Designing a Minibinder for a Streptococcal DUF5082 Protein

A phenylalanine sits partway along one helix of the DUF5082 domain-containing protein from Streptococcus, in a site that mixes greasy side chains with lysines and acids. The design set against it was a helical minibinder of 79 residues. Every structure and binding effect described here came from computation, and none was measured in a laboratory.

Target: MADSQNTIALRAEIAQVEKKLKALQAAGKGLGSVKNEIKETYEGGDAEDLYGNKYDEMKDDETKAIKEFKSNFDDKKSSMMEKIHSQERVLAYKLNSLNTQLRFSEIWDAITNK

Starting binder: MSEKELEKKVFENYKLLKEIRESLNPEDSTDKLAAEIAQDFFELEDLAEKASKKGKYSKPEMLELLIKWGKNQMKLAKQ

Computed backbone of the complex, before any changes:
């Protein structure tokens, strides 16, 4: 017996949602493993360190720029991780609903299309 | 990995993320996240470039973080 169009459509949608859920899980795992270990302070390993207001001004400007990058990276990572996990929950709920619909559609097909 | 090799990989990711972003379906919620990851990459790359112009410290570390960030966007946009 051929499956109904509804059963075929449900199976296609489930496959699509599963593919998206797997992609979200992979992205969440990968992004969650990224560690931001950037040092925020100027580390003068050079033998040519300078003294005076110009040196202090250059060091201060570099420190501010590095802090801005690190802070933005951490904030964007945290925000994106929350969005990824939220979308995982949405798709998991949708998948459970679709699987339930598929079960009923298959039962109906078995009853009506023997 | 040398700084030049890191810069090359960041630029390659920049190009790929830009192309992928243009192909995304704005009505698809997963594609919206992929676009947001790409936008975040572009903003972080701009900040890294500004920080690198003020001094040489932390540039390789910032480039490595950008490469790792870009890899995760590609997981969402393409398999």
């Amino acid at each position: 017996m051929a499956d109904s169009q509804n059963t075929i459509a449900l199976r296609a949608e489930i496959a699509q949602v599963e593919k998206k859920l797997k992609a979200l899980q992979a992205a969440g795992k990968g992004l969650g493993s990224v560690k931001n270990e950037i040092k925020e302070t100027y580390e003068g390993g050079d033998a040519e360190d300078l003294y005076g207001n110009k040196y202090d001004e250059m060091k201060d400007d570099e420190t501010k720029a590095i802090k801005e990058f690190k802070s933005n990276f951490d904030d964007k990572k945290s925000s994106m991780m929350e969005k990824i996990h939220s979308q995982e929950r949405v798709l998991a709920y949708k998948l459970n609903s679709l699987n339930t619909q598929l079960r009923f559609s298959e039962i109906w097909d078995a009853i009506t299309n023997k | 990995m040398s700084e030049k090799e890191l810069e090359k990989k960041v630029f390659e990711n920049y190009k790929l993320l830009k192309e992928i972003r243009e192909s995304l379906n704005p009505e698809d919620s997963t594609d919206k996240l992929a676009a947001e990851i790409a936008q975040d990459f572009f903003e972080l790359e701009d900040l890294a470039e500004k920080a690198s112009k003020k001094g040489k410290y932390s540039k390789p570390e910032m480039l490595e973080l950008l490469i790792k960030w870009g890899k995760n966007q590609m997981k969402l946009a393409k398999q």

The binder began with its second and third helices lying against the target, and its Leu44, Leu47, Met62 and Leu65 gathered around that phenylalanine, Phe69. Each round made substitutions in the working design, meaning the best binder so far, and compared the variant with it.

Round 1. With L33F and L65I installed, the binder was predicted to be far inferior. Its Leu33 had rested against the target's Met80, Lys83 and Ile84, and its Leu65 against Asn36, Ile38, Phe69 and Phe73. The variant found no reliable binding position. A bulky ring or a branch close to the backbone may have spoiled the fit, but the effects could not be separated.

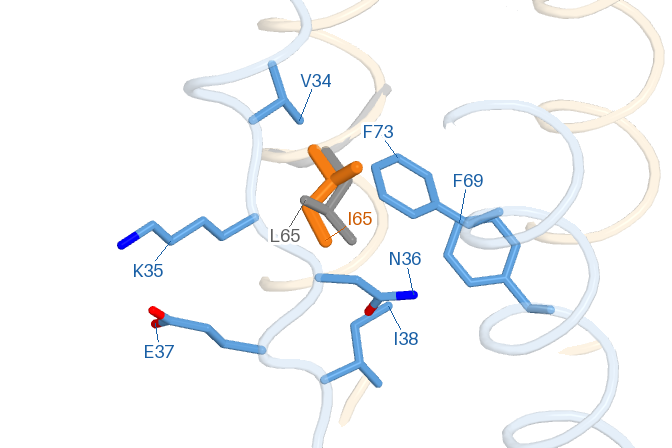
L65I near the target's Ile38, Phe69 and Phe73, with the old side chain in gray, the new one in orange and target residues in blue. Dashes in these pictures mark polar contacts in a single prediction; some don't hold up in repeat predictions, and the text doesn't count them.

Round 2. S58G seemed to help predicted binding, and it entered the working design. The binder's Ser58, in the loop between helices 2 and 3, had only grazed the target's Ile38, Lys39 and Ile66, and glycine made no lasting contact. Elsewhere, the binder gained hydrogen bonds from its Lys56 backbone to the target's Glu62, and from its Asn72 to the target's Gly30 backbone. Glycine's flexibility may have let the loop settle more comfortably.

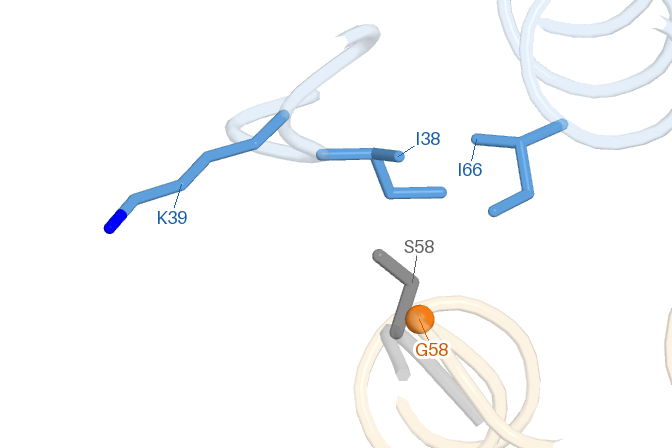
S58G beside the target's Ile38, Lys39 and Ile66.

Round 3. Modelled binding by the K54Y and M62F variant trailed far behind that of the working design. On binder helix 2, tyrosine kept touching the target's Asp61 and Glu62 and reached Ala65, but lacked lysine's salt bridge to Asp61. On helix 3, phenylalanine added the target's Ile38 to methionine's contact with Phe69. The binder loop also lost backbone hydrogen bonds to the target's Glu62. Either substitution could have been responsible.

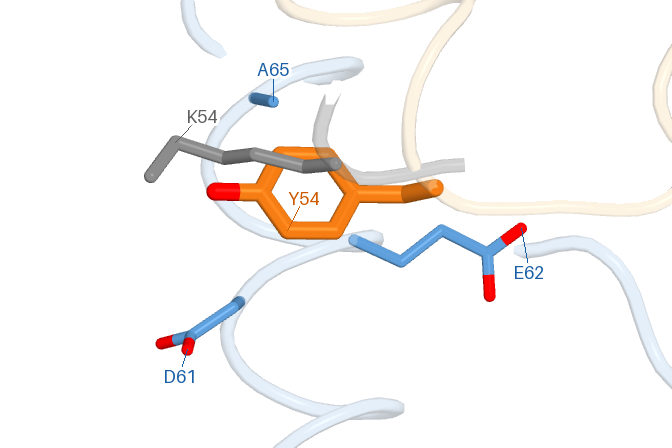
K54Y beside the target's Asp61, Glu62 and Ala65.

Round 4. With E61F installed, the binder was predicted to be roughly equivalent, and the working design stood. Its Glu61, on helix 3, had leaned on the target's Ile38. The ring kept that contact and reached Leu50, but the extra hydrophobic contact apparently bought little.

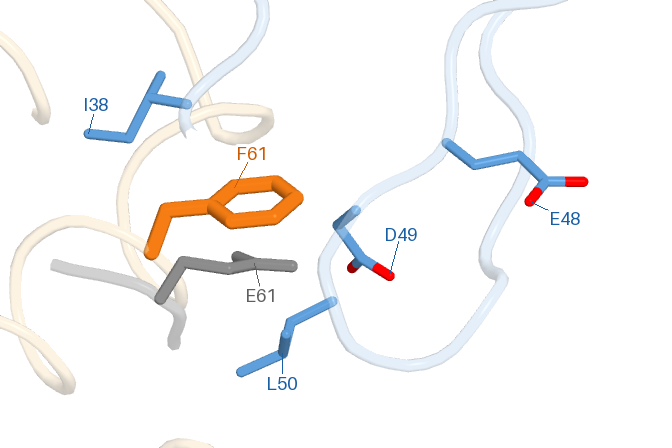
E61F near the target's Ile38 and Leu50.

Round 5. Together, L33I and L65G seemed to hurt predicted binding badly. No trustworthy complex emerged to show what had replaced the leucines' contacts. Glycine removes the side chain that had covered the target's Ile38, Phe69 and Phe73, and it also favors helices poorly. That was a plausible cause, though isoleucine's different shape beside the target's Met80 and Ile84 may have contributed.

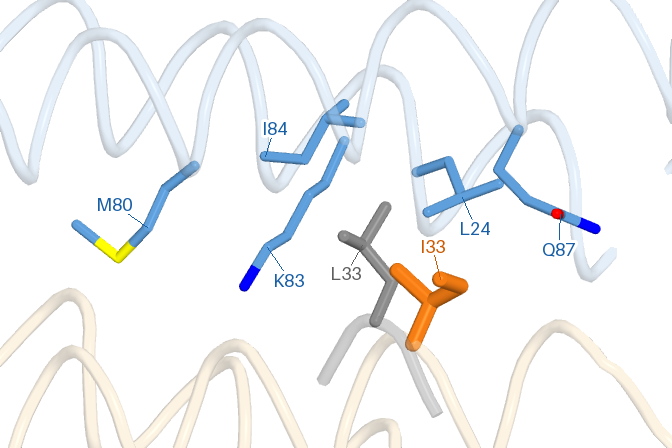
L33I near the target's Met80, Lys83, Ile84 and Gln87.

Round 6. Computed binding by the E43D variant resembled that of the working design, which kept its glutamate. Both acids formed a salt bridge from binder helix 2 to the target's Lys76. That long, flexible lysine could presumably accommodate a shorter partner.

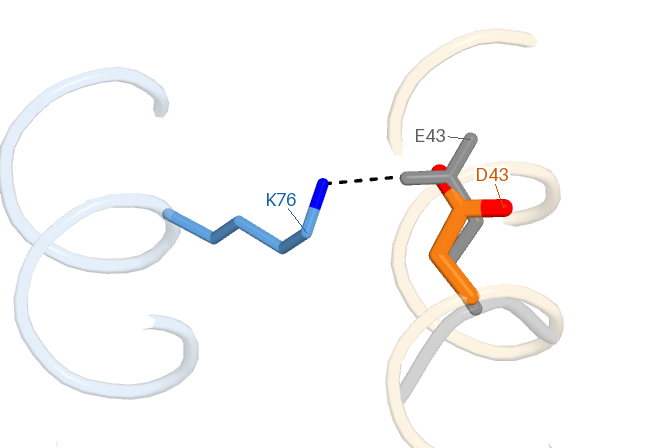
E43D opposite the target's Lys76.

Round 7. With K75M installed, the binder was expected to perform about as before, so lysine stayed. Both side chains lay across the target's Ala26 and Ala27, although the variant lost the hydrogen bond from binder Asn72 to the target's Gly30. The alanines probably used only lysine's hydrocarbon stem, which methionine mimics well.

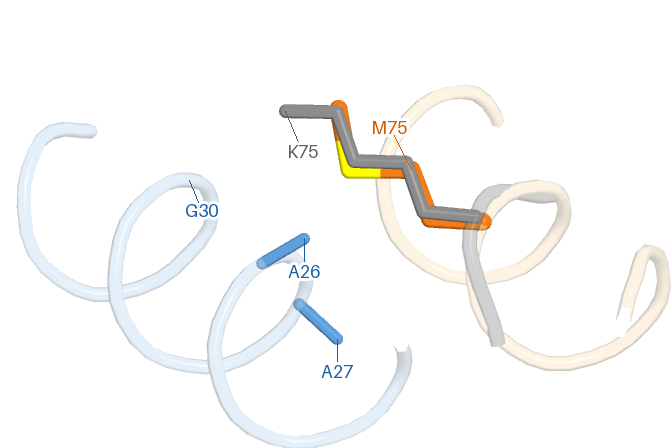
K75M over the target's Ala26, Ala27 and Gly30.

Round 8. L47N with L65I seemed to do heavy damage to predicted binding. The binder's Leu47 had touched the target's Glu68, Phe69 and Asn72, while the smaller, polar asparagine kept only Phe69. Binder Ile65 held the target's Ile38, Phe69 and Phe73 but let go of Asn36. Both substitutions thinned the packing around the same aromatic patch, and neither was tested alone.

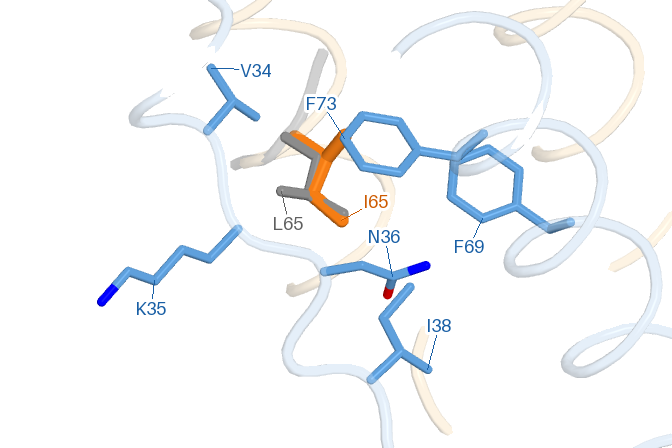
L65I beside the target's Asn36, Ile38, Phe69 and Phe73.

Round 9. Predicted binding by the L44K variant trailed that of the working design. Leu44, on binder helix 2, had nestled among the target's Phe69, Asn72, Phe73 and Lys76. Lysine hydrogen-bonded to Asn72 and still touched Phe73, but left Phe69 and Lys76. The binder's Asp40 also lost its salt bridge to the target's Lys76. A positive charge probably sat poorly between aromatic rings and another lysine.

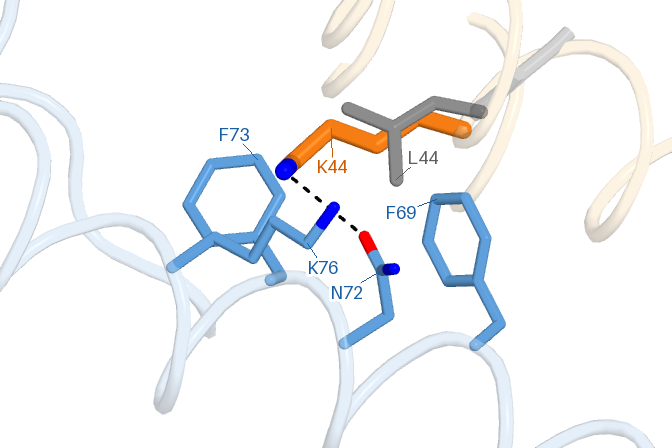
L44K among the target's Phe69, Asn72, Phe73 and Lys76.

Round 10. With M62A installed, the binder was predicted to be much weaker. Alanine still touched the target's Phe69, as methionine had, while the binder's Lys75 slipped off the target's Ala27. Those contacts hardly explained so large a drop. Methionine may have filled space that supported the binder's own helices as well as the interface.

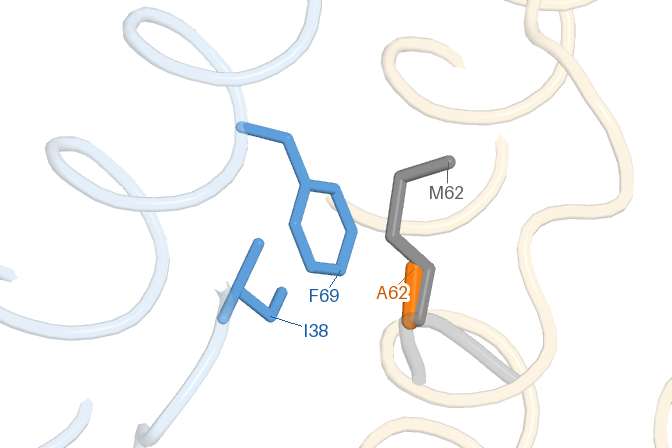
M62A near the target's Ile38 and Phe69.

Round 11. L44F seemed to hurt modelled binding severely. Where leucine had fitted against the target's Phe69, Asn72, Phe73 and Lys76, phenylalanine left the binder without a dependable placement. Taken with the lysine result, this suggested that the pocket needed leucine's size and shape as well as its greasiness.

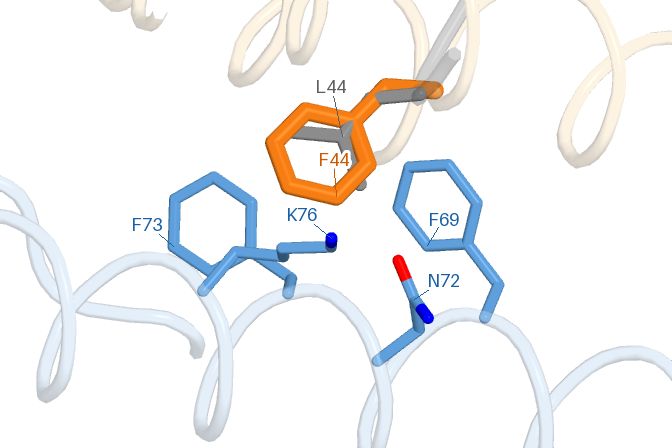
L44F among the target's Phe69, Asn72, Phe73 and Lys76.

Round 12. Computed binding by the M62Y variant fell far short of the working design's. Tyrosine touched the target's Ile38 as well as Phe69, but the binder's Lys54 came away from the target's Asp61 and Glu62, and its Lys75 from Ala27. A rigid ring may have nudged the binder out of position. Since alanine also fared badly, methionine's intermediate bulk and flexibility looked important.

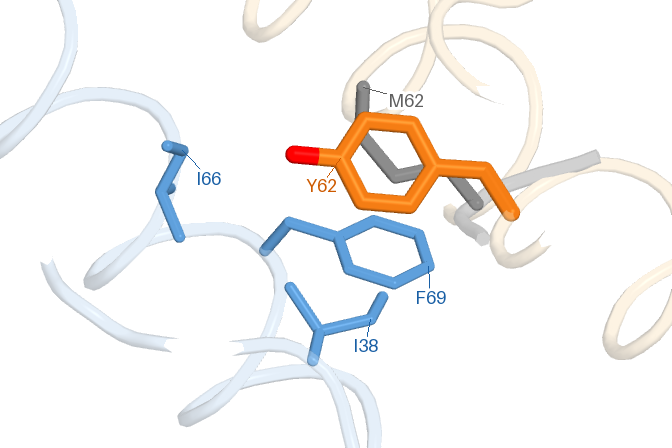
M62Y near the target's Ile38, Ile66 and Phe69.

Round 13. With Y57H installed, the binder was predicted to be superior, and the substitution was carried forward. Tyr57, in the binder loop, had hydrogen-bonded to the backbone of the target's Lys39 and Thr41. Histidine gave up those bonds and the packing against Thr41 and Ile66, but stayed against Tyr42 and Glu62 and added a hydrogen bond to Glu62. The binder's Lys50 also gained a salt bridge to the target's Glu68. These new polar pairings may have outweighed the losses.

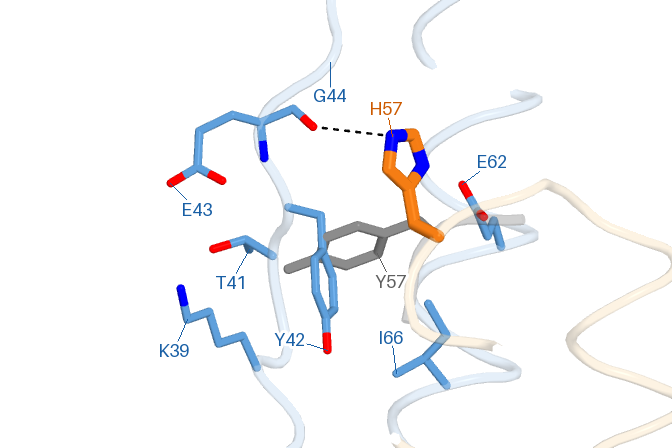
Y57H near the target's Lys39, Thr41, Tyr42 and Glu62.

Round 14. I37M and Q79N together seemed to help predicted binding, and both joined the working design. On binder helix 2, methionine kept isoleucine's contact with the target's Met80 and extended to Leu31. At the binder's C-terminus, asparagine settled against the target's Lys19 and Ala23, which glutamine had only brushed. The binder's Leu33 also shifted from the target's Met80 toward Gln87. Either substitution, or both, could have supplied the gain.

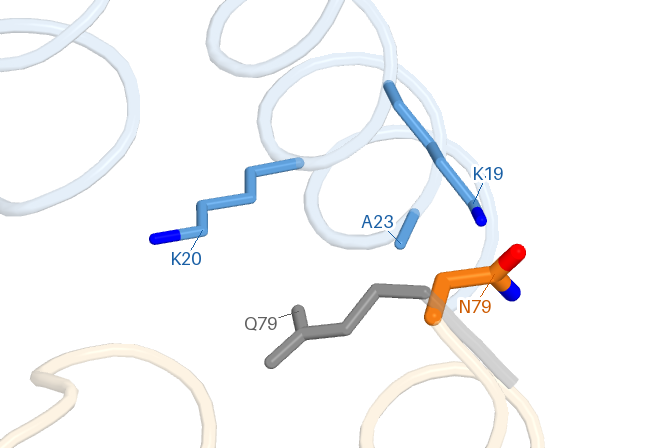
Q79N beside the target's Lys19, Lys20 and Ala23.

Round 15. Modelled binding by the K75I variant resembled that of the working design, and it was not adopted. Isoleucine covered the target's Ala26 and Ala27 just as lysine had, while the distant binder His57 lost a hydrogen bond to the target's Gly44 backbone. This shallow patch again appeared indifferent to charge.

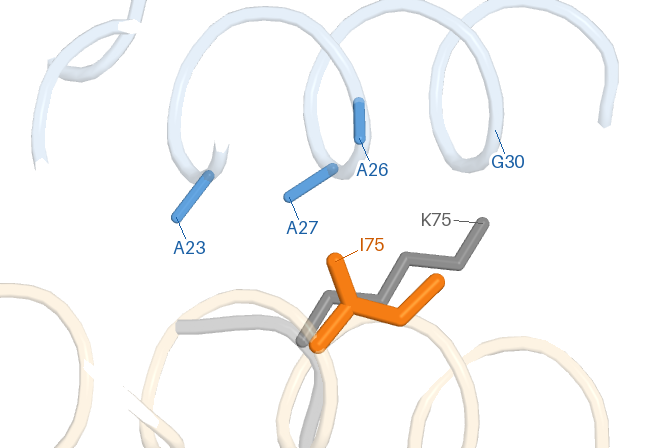
K75I over the target's Ala26 and Ala27.

Round 16. With K56R installed, the binder was predicted to be about equal, so lysine remained. This loop position hydrogen-bonded to the target's Glu62 through its backbone, which arginine offered equally well.

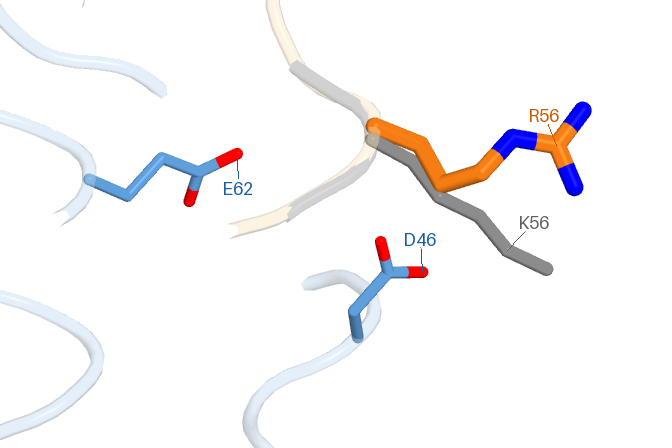
K56R near the target's Asp46 and Glu62.

Round 17. H57Y seemed not to matter for predicted binding, and histidine stayed. Tyrosine kept the packing against the target's Tyr42 and Glu62 and the backbone bond to Glu62. It added Met58 but dropped histidine's other hydrogen bonds, to Glu62 and the Gly44 backbone. Histidine's earlier advantage may therefore have been modest, or dependent on the rest of the sequence, which had since changed.

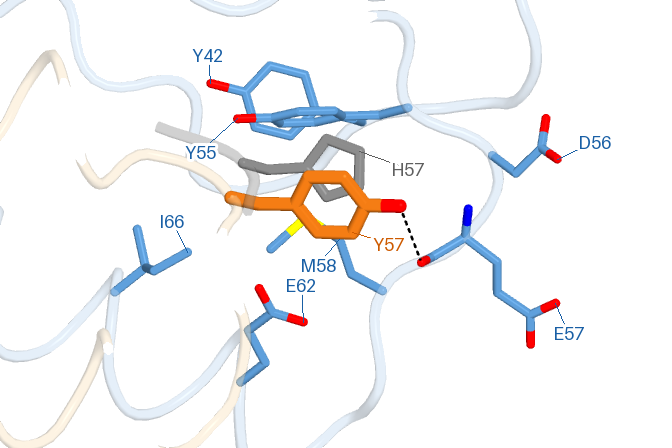
H57Y near the target's Tyr42, Met58 and Glu62.

The best design carried I37M, Y57H, S58G and Q79N. It was predicted to bind far better than the starting binder, with a confidently modelled interface.

Final binder: MSEKELEKKVFENYKLLKEIRESLNPEDSTDKLAAEMAQDFFELEDLAEKASKKGKHGKPEMLELLIKWGKNQMKLAKN

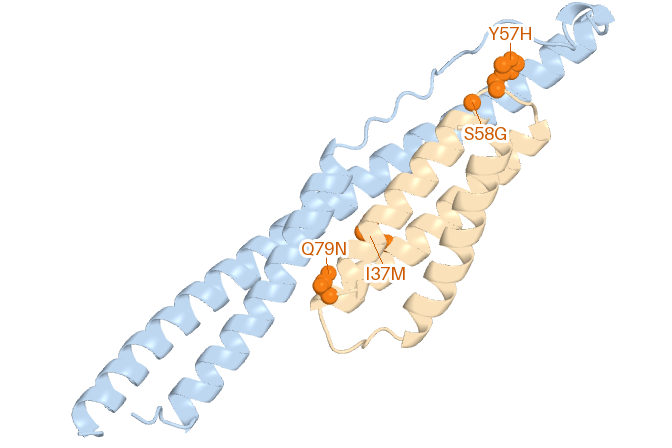
The whole final complex, with the target in pale blue, the binder in pale orange and the side chains that differ from the start as orange spheres.

For this target, the predictions favor closely fitted, non-aromatic hydrophobic side chains around its Phe69 and Phe73. The clearest cases are binder Leu44, where a charge or a ring did harm, and binder Met62, which tolerated neither alanine nor tyrosine. The binder's Leu33, Leu47 and Leu65 also look worth keeping, though they were only changed in pairs. Its Trp69 lies against the target's Leu31, Phe73, Lys76 and Lys77, but was never varied.

Around that core, the models favor complementary charges: acids at binder positions 40 and 43 for the target's Lys76, and lysines at 50 and 54 near its Glu68 and Asp61. They prefer glycine at binder position 58, in a loop whose backbone reaches the target's Glu62, with histidine or tyrosine at 57. Binder Met37 and Asn79 are favored as a pair, while positions 56, 61 and 75 accepted the alternatives tried. Above all, the predictions argue against crowding, hollowing out or charging the core around the target's Phe69.